The binder, an antibody Fv, covered a largely helical surface of the InsJ-like helix-turn-helix domain-containing protein of insertion element IS150, from Bacillota. This surface combined exposed aliphatic side chains and two tyrosines with polar and charged neighbours. All structures and binding outcomes described here were computed predictions, and none was measured experimentally.

Target sequence: MKINRSALVQLAETRNWSIPELAKRLGVNYSYLYRIIQGEKQGGAKLWSGIYSLCKQEGLSIEDYIHMEDR

Starting Fv: VH: EVQLVQSGAEVKKPGSSVKVSCKASGGTFRKYVISWVRQAPGQGLEWMGGIIVTNGKTNYAQKFQGRVTITADESTSTAYMELSSLRSEDTAVYYCARASALFFPFLESWGQGTLVTVSS VL: NFMLTQPHSVSESPGKTVTISCTRSSGSIDDGIMYWYQQRPGSAPTTVIYRDDKRASGVPDRFSGSIDSSSNSASLTISGLKTEDEADYYCQSLDTSINSFVFGGGTKLTVL

Here is the predicted structure of the unmutated complex.
């Protein structure tokens, strides 16, 4: 599975959230999230769990934020 | 390219207040955080607080809580910092700086600075 | 709450290399993002390094930033020193526990 980084950035921009605020809402450290967004690091289970929880709380489609690599 | 232009130097008496303005030009004001940073003569940079322009939310350094008020007027693309109960130790150059609301805390652009002198 | 500690001053000859350190007092430096600003006398600060190791637009490639997790520090390295590099340099990061920008104390670079 692969994180849709541009969709995460677009969500933050639409909601007027900073990357530190998005990180807080995802339950991850902001420096970790910055590195994911910049392509310097890959997300793990904690980030995936955070994306799932955020999508559920906000009524968002998880498929917009996580891609299946073979699709 | 955004330019931040600040109001001119001020001389104040102890116990008074000062209000410094910071006008953004050449770009959008509304998707940014405006931070205020001061520098006493011969000293380092000290963050005072900032404002998220789109929602007016402020955050103040604990040292200045209760004395600093930061506001923004989106219609004029201008932010303001007011510091009350001035003392001689408040003599400094006061800078405004702009951070992306998204990529906070990066201070991308700085105003030219405003010297505030507090003297008896 | 953490502090960023920089040496008060450093000096070196033209053409040489200097390294300015920035040490985080508590918590891991890997939990933050480091920024570096240059300030010439009488001028506002300008960015030289953002996001730990990226050069700002127009900054010469002789400027570089790095993170050393083992010493819990960041470094600004300037190779091929020029007299125009003489300035004060500040590191900066965010303390999310108090939502505050934290600046290092600043380092005066003298090019002899």
């Amino acid at each position: 599975m692969k994180i849709n980084r541009s969709a995460l950035v677009q969500l933050a921009e639409t909601r007027n959230w900073s990357i530190p605020e998005l990180a807080k809402r995802l339950g991850v450290n902001y420096s970790y999230l910055y590195r994911i967004i910049q392509g310097e690091k890959q997300g793990g289970a904690k980030l995936w769990s955070g994306i799932y929880s955020l999508c559920k709380q906000e009524g968002l489609s998880i498929e917009d934020y996580i891609h299946m690599e073979d699709r | 390219e955004v330019q931040l232009v600040q109001s001119g130097a001020e001389v104040k008496k102890p116990g008074s207040s000062v209000k410094v303005s910071c006008k953004a030009s050449g770009g959008t004001f509304r998707k940014y955080v405006i931070s205020w940073v001061r520098q006493a003569p011969g000293q380092g940079l000290e963050w005072m607080g900032g404002i998220i322009v789109t929602n007016g939310k402020t955050n103040y350094a604990q040292k200045f809580q209760g004395r600093v008020t930061i506001t923004a007027d989106e219609s004029t693309s201008t932010a303001y910092m007011e510091l009350s109960s001035l003392r001689s130790e408040d003599t400094a150059v006061y800078y405004c700086a702009r951070a992306s609301a998204l990529f906070f805390p990066f201070l991308e652009s700085w105003g030219q600075g405003t010297l505030v002198t507090v003297s008896s | 709450n953490f502090m960023l500690t920089q040496p008060h001053s450093v000096s070196e000859s033209p053409g040489k290399t200097v390294t300015i350190s920035c040490t985080r007092s508590s918590g891991s430096i890997d939990d933050g993002i480091m920024y570096w600003y240059q300030q010439r006398p009488g001028s506002a600060p300008t960015t030289v390094i953002y996001r730990d190791d990226k050069r700002a637009s127009g900054v010469p490639d002789r400027f570089s930033g790095s993170i050393d997790s083992s010493s819990n520090s960041a470094s600004l390295t300037i190779s091929g020193l020029k007299t125009e590099d003489e300035a004060d340099y500040y590191c900066q990061s965010l303390d999310t526990s108090i939502n505050s920008f934290v600046f290092g104390g600043g380092t005066k670079l003298t090019v002899l």

Binder residues carry the prefix HC (heavy chain) or LC (light chain), and unprefixed residues belong to the target. Numbering is sequential along each chain and follows no antibody scheme. Initially, CDR-H3 lay against E13, I19 and Y34, while the light-chain loops covered P20 and residues from Y30 to E40. Each step was made on the baseline, the best design up to that point.

## Step 1

Our model suggested that HC P105D + LC G32T greatly enhanced recognition of the target. HC P105 had only grazed Y34, whereas the aspartate packed against it and formed a hydrogen bond. Threonine replaced a glycine that made little contact, adding a hydrogen bond to Y30 and a backbone hydrogen bond with R35. HC F104 also gained contact with P20. Providing polar partners for both tyrosines plausibly explained the gain, although neither mutation was tested alone. Both entered the baseline.

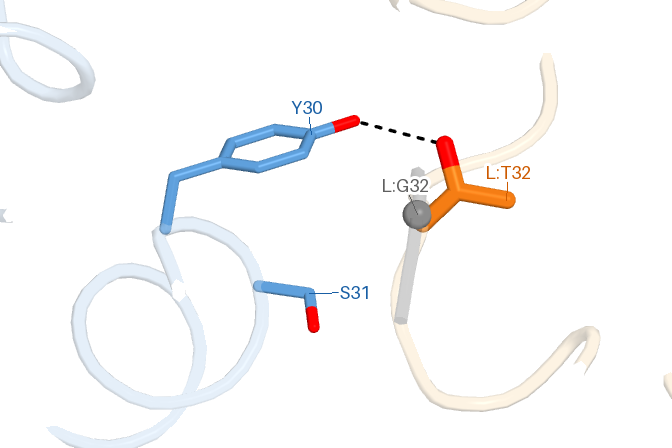
LC G32T near Y30 and S31, with the old side chain in gray, the new one in orange and target residues in blue. These views use one predicted model apiece and draw its polar contacts as dashes; a bond that most other predictions lack is treated as absent in the text.

## Step 2

The predicted effect of HC F103H + LC R51E + LC L94F was strongly unfavorable for binding. In the baseline, HC F103 had rested on I19 and Y34, LC R51 on Y34, and LC L94 on P20 and Y30. The variant could not be placed reliably on the target, so no new contacts were available to distinguish the effects of a more polar ring, a reversed charge and added bulk.

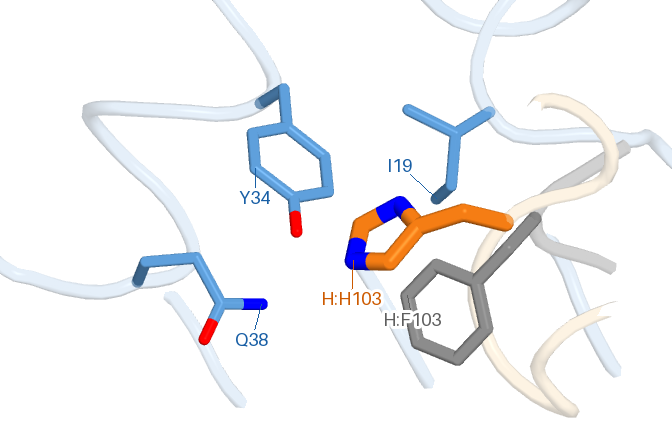
HC F103H with target residues I19, Y34 and Q38.

## Step 3

Relative to the baseline, HC L102I + LC L94F was predicted to bind worse. HC I102 kept the backbone hydrogen bond and packing with I19 but exchanged E13 for V9 and A12. LC F94 retained P20 and lost Y30, while LC T96 gained P20. Both replacements were hydrophobic, suggesting that shape mattered at one or both sites. Both leucines were kept.

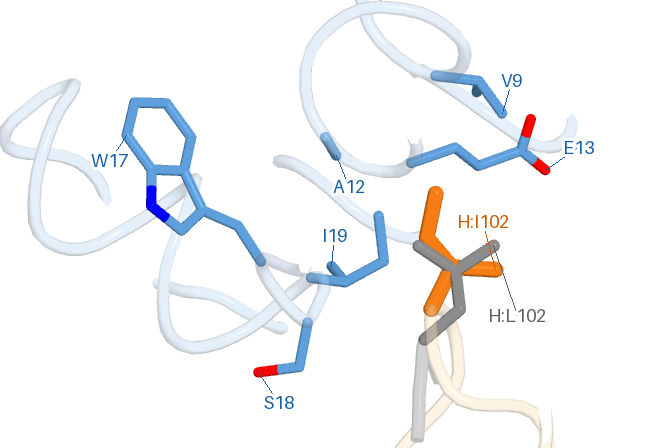
HC L102I among target residues V9, A12, E13 and I19.

## Step 4

For LC D30Y, computed binding showed no clear shift in either direction. Tyrosine made the same backbone hydrogen bonds with S31 and R35 as aspartate, consistent with a position where the side chain contributed little. The baseline was unchanged.

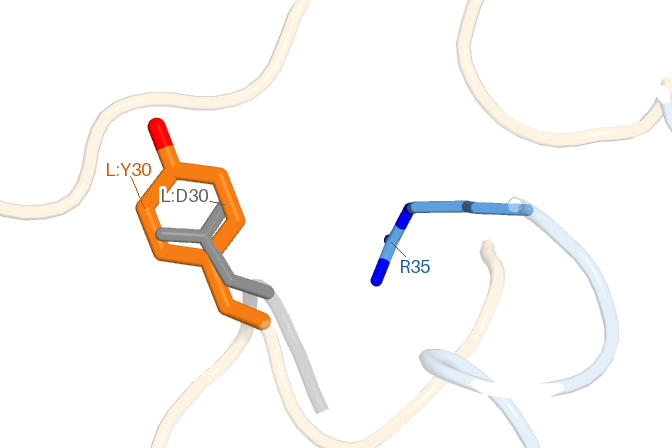
LC D30Y beside target residue R35.

## Step 5

Binding was modelled for HC L102N, which hurt it severely. The leucine had packed against E13 and I19 while its main chain hydrogen-bonded to that of I19. With asparagine, no dependable binding geometry emerged. Because the two side chains are similar in size, the loss probably reflected a polar amide at a site suited to hydrocarbon. The mutation was discarded.

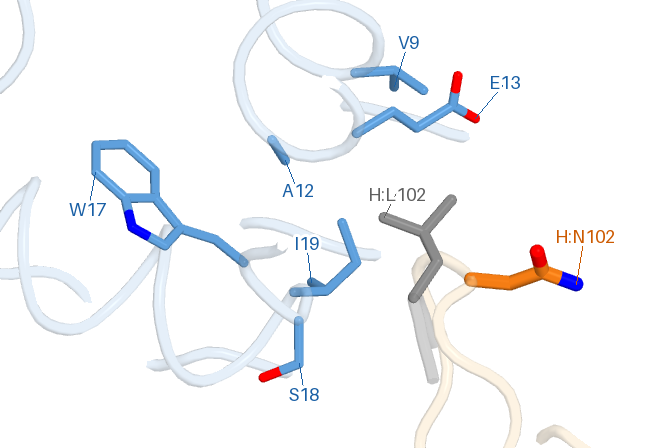
HC L102N with target residues V9, A12, E13 and I19.

## Step 6

Our model suggested that LC D31P greatly hindered recognition. Proline preserved this position's backbone hydrogen bond with S31 but lost the aspartate's packing on N29. Neighbouring LC D30 lost its own bond to S31, although HC F103 gained contact with I37. The proline ring restricts backbone geometry and may have distorted this stretch of CDR-L1. The aspartate stayed.

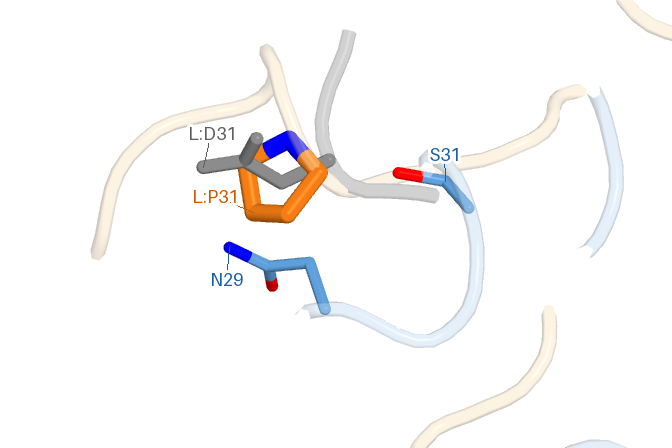
LC D31P near target residues N29 and S31.

## Step 7

The predicted effect of HC T54I was favorable for binding. This CDR-H2 threonine had made no consistent contact, whereas isoleucine packed against N16. The larger, nonpolar side chain apparently extended the interface onto a target loop, and the mutation was carried forward.

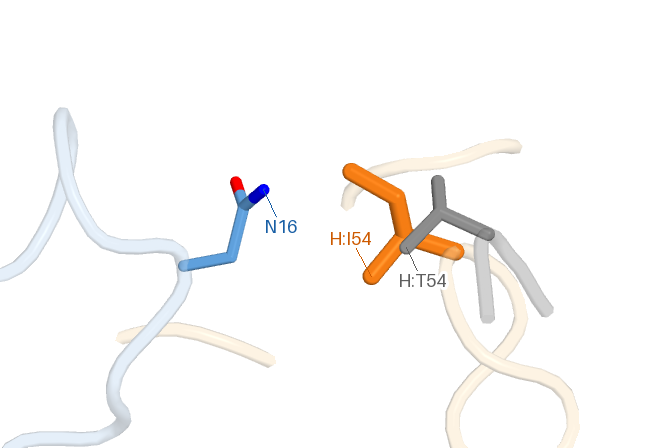
HC T54I beside target residue N16.

## Step 8

Relative to the new baseline, LC D30N + LC R51I was expected to bind far worse. LC N30 kept the backbone hydrogen bonds with S31 and R35. LC I51 still touched Y34 but lacked the arginine's hydrogen bond to it, and HC D105 lost its packing on that ring. Given the tolerance at LC 30 in step 4, disturbance around Y34 by the short, branched isoleucine was the likelier cause, though it was not isolated. Neither mutation was kept.

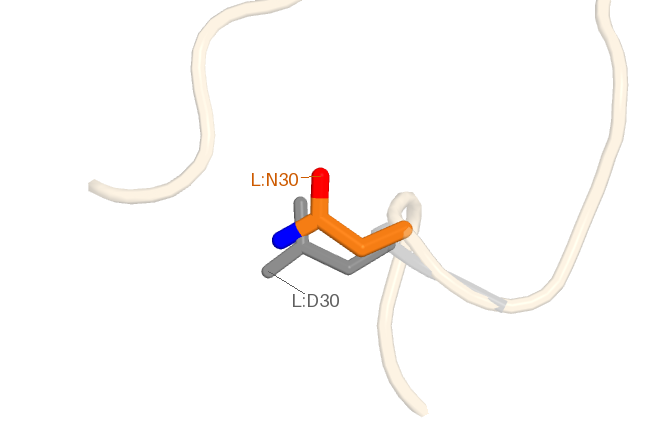
LC D30N, with no target residue close enough to be drawn.

## Step 9

For HC F103Y + LC Y35W + LC L94W, predicted binding moved sharply downward. Packing of HC 103 on I19 and Y34 dwindled to glancing contact, and LC 35 lost its marginal contact with Y34. LC W94 kept Y30 but not P20, while LC T96 came away from Y30. Three enlarged side chains may together have crowded the interface. The baseline stood.

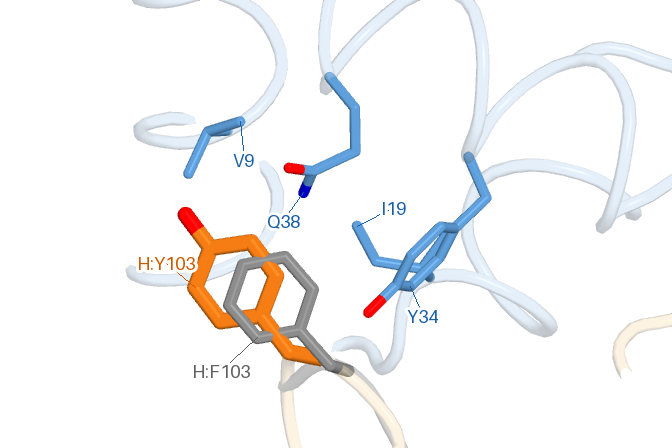
HC F103Y with target residues V9, I19, Y34 and Q38.

## Step 10

Binding was modelled for HC A101V + HC F103Y + HC F104S, which helped it greatly. HC A101 had only brushed S18, whereas valine packed on N16. HC Y103 held both I19 and Y34, as phenylalanine had, so the tyrosine tried in step 9 was acceptable in this setting. HC S104 gave up packing on P20 for faint contact with S18 and P20. Hydrogen bonds from LC T32 to R35 and LC R51 to Y34 also disappeared.

The contacts alone did not explain so large a gain. Fuller coverage of N16 or reduced crowding within CDR-H3 may have contributed. All three mutations entered the baseline.

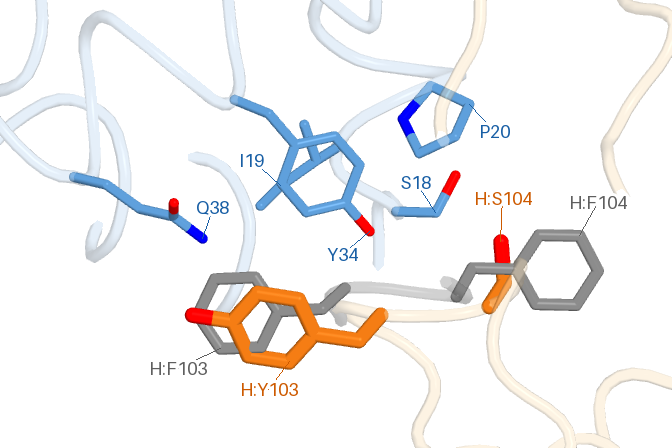
HC F103Y + HC F104S with target residues S18, I19, P20, Y34 and Q38.

## Step 11

Our model suggested that LC T32N + LC I33S strongly hindered recognition. LC N32 touched Y30 without the threonine's hydrogen bond. LC S33 kept its contacts with Y30 but lost the isoleucine's packing on S31 and Y34. Among other shifts, HC I54 left N16 and LC D30 lost its bond to R35, while HC D105 gained Y30. Serine was probably too small and polar to span this helix face, though either mutation could have been responsible. Both were discarded.

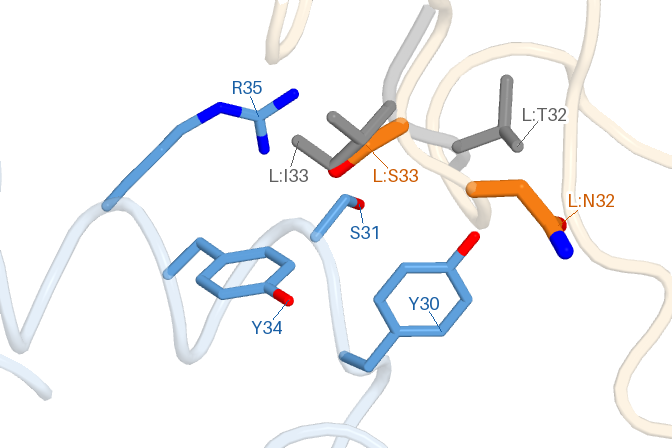
LC T32N + LC I33S against target residues Y30, S31, Y34 and R35.

## Step 12

The computed effect of HC L102Y + HC D105L was highly unfavorable for binding. HC Y102 retained the main-chain bond with I19 but packed on A12 and E13 instead of E13 and I19. HC L105 contacted P20, Y30 and Y34 but could not reproduce the aspartate's hydrogen bond to Y34. The wider nonpolar contact, even with new CDR-L1 backbone bonds to S31 and R35, apparently failed to offset these losses. The baseline was retained.

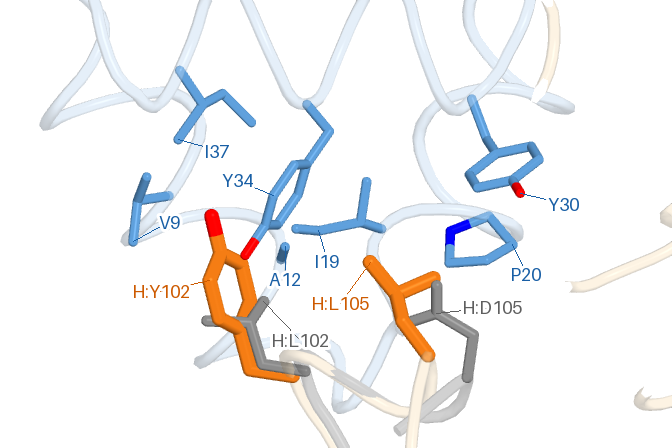
HC L102Y + HC D105L among target residues A12, I19, P20, Y30 and Y34.

## Step 13

Relative to the baseline, LC T32W + LC I33W + LC R51I was predicted to bind much worse. The original residues had together engaged Y30, S31 and Y34, and the variant's position on the target was too uncertain to assign contacts. Adjacent tryptophans may not have fitted against the helix, but LC R51I had also featured in the loss at step 8. None was adopted.

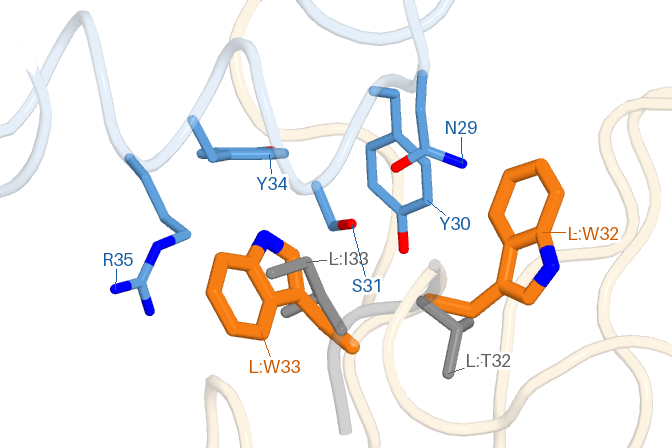
LC T32W + LC I33W with target residues N29, Y30, S31, Y34 and R35.

## Step 14

For LC D30H, predicted binding stayed about level. Histidine preserved the backbone bonds with S31 and R35 and added packing and a hydrogen bond to R35. Such contacts with a flexible surface arginine may have been worth little, and the aspartate remained.

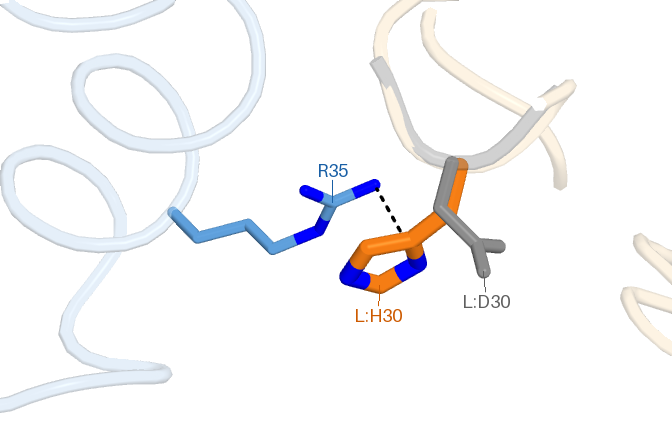
LC D30H beside target residue R35.

## Step 15

Binding was modelled for LC D31Q, which neither helped nor hurt appreciably. Glutamine reproduced the aspartate's packing and backbone hydrogen bond with N29. The charge therefore seemed dispensable, supporting a conformational reading of the proline result in step 6. The mutation was not carried forward.

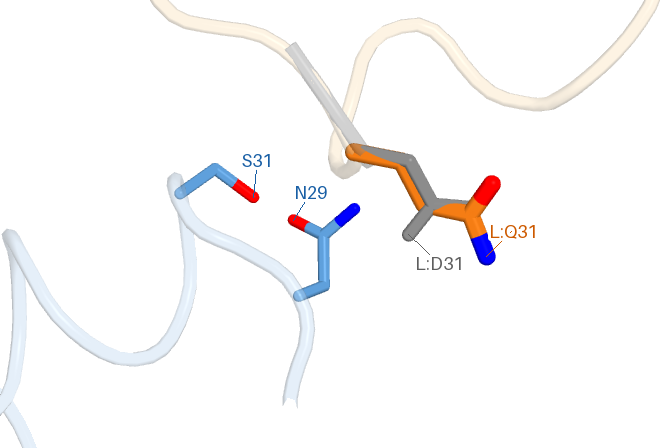
LC D31Q near target residues N29 and S31.

## Step 16

Our model suggested that LC D30W had little effect on recognition. Tryptophan added packing on R35 and kept both backbone hydrogen bonds, again implying that side-chain identity mattered little here. The baseline was unchanged.

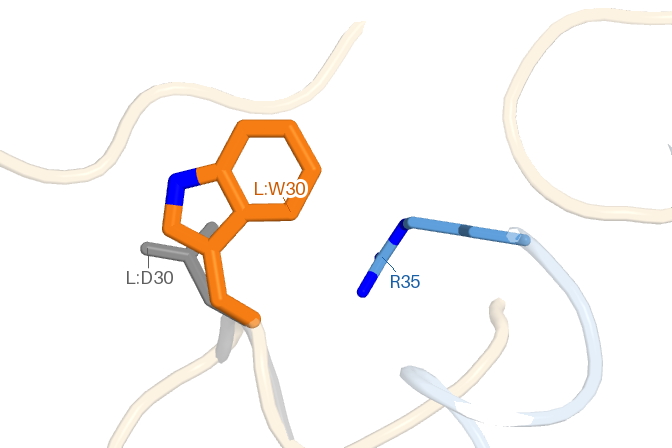
LC D30W beside target residue R35.

## Final design and target preferences

The best design was that of step 10, carrying HC T54I + HC A101V + HC F103Y + HC F104S + HC P105D + LC G32T. It was predicted to bind far better than the starting Fv, and its interface was modelled with confidence.

Final Fv: VH: EVQLVQSGAEVKKPGSSVKVSCKASGGTFRKYVISWVRQAPGQGLEWMGGIIVINGKTNYAQKFQGRVTITADESTSTAYMELSSLRSEDTAVYYCARASVLYSDFLESWGQGTLVTVSS VL: NFMLTQPHSVSESPGKTVTISCTRSSGSIDDTIMYWYQQRPGSAPTTVIYRDDKRASGVPDRFSGSIDSSSNSASLTISGLKTEDEADYYCQSLDTSINSFVFGGGTKLTVL

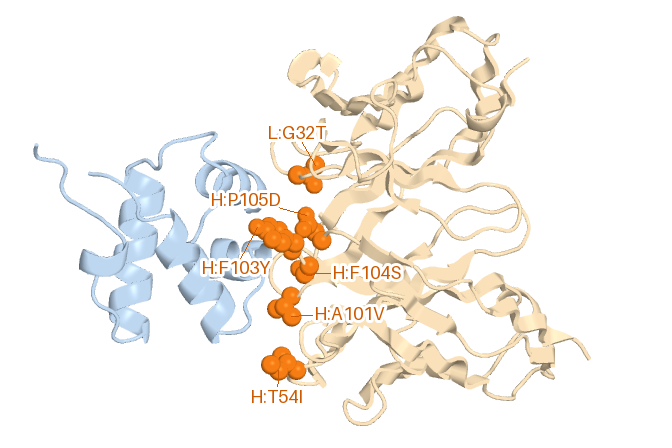
The whole final complex, with the target in pale blue, the binder in pale orange and side chains that differ from the start as orange spheres.

On the heavy chain, the predictions favored leucine at HC 102, packed on E13 and I19 and paired with the I19 backbone, and an aromatic ring at HC 103 bridging I19 and Y34. Branched aliphatic residues at HC 54 and HC 101 covered N16, and HC 104 could be small. The best designs gave each of the two target tyrosines a hydrogen-bonding partner, HC D105 for Y34 and LC T32 for Y30, with surrounding packing from LC I33, LC R51, LC L94 and LC T96. Salt bridges from LC D52 to R35 and LC K54 to E40 persisted but were never varied.

LC 30 accepted several aromatic residues, and LC 31 accepted glutamine, without clear benefit. The predictions most directly disfavored polar asparagine at HC 102 and proline at LC 31. Evidence from combined mutations also argued against aromatic bulk at LC 94 and against replacing LC T32, LC I33, LC R51 or HC D105, the residues fitted around Y30 and Y34.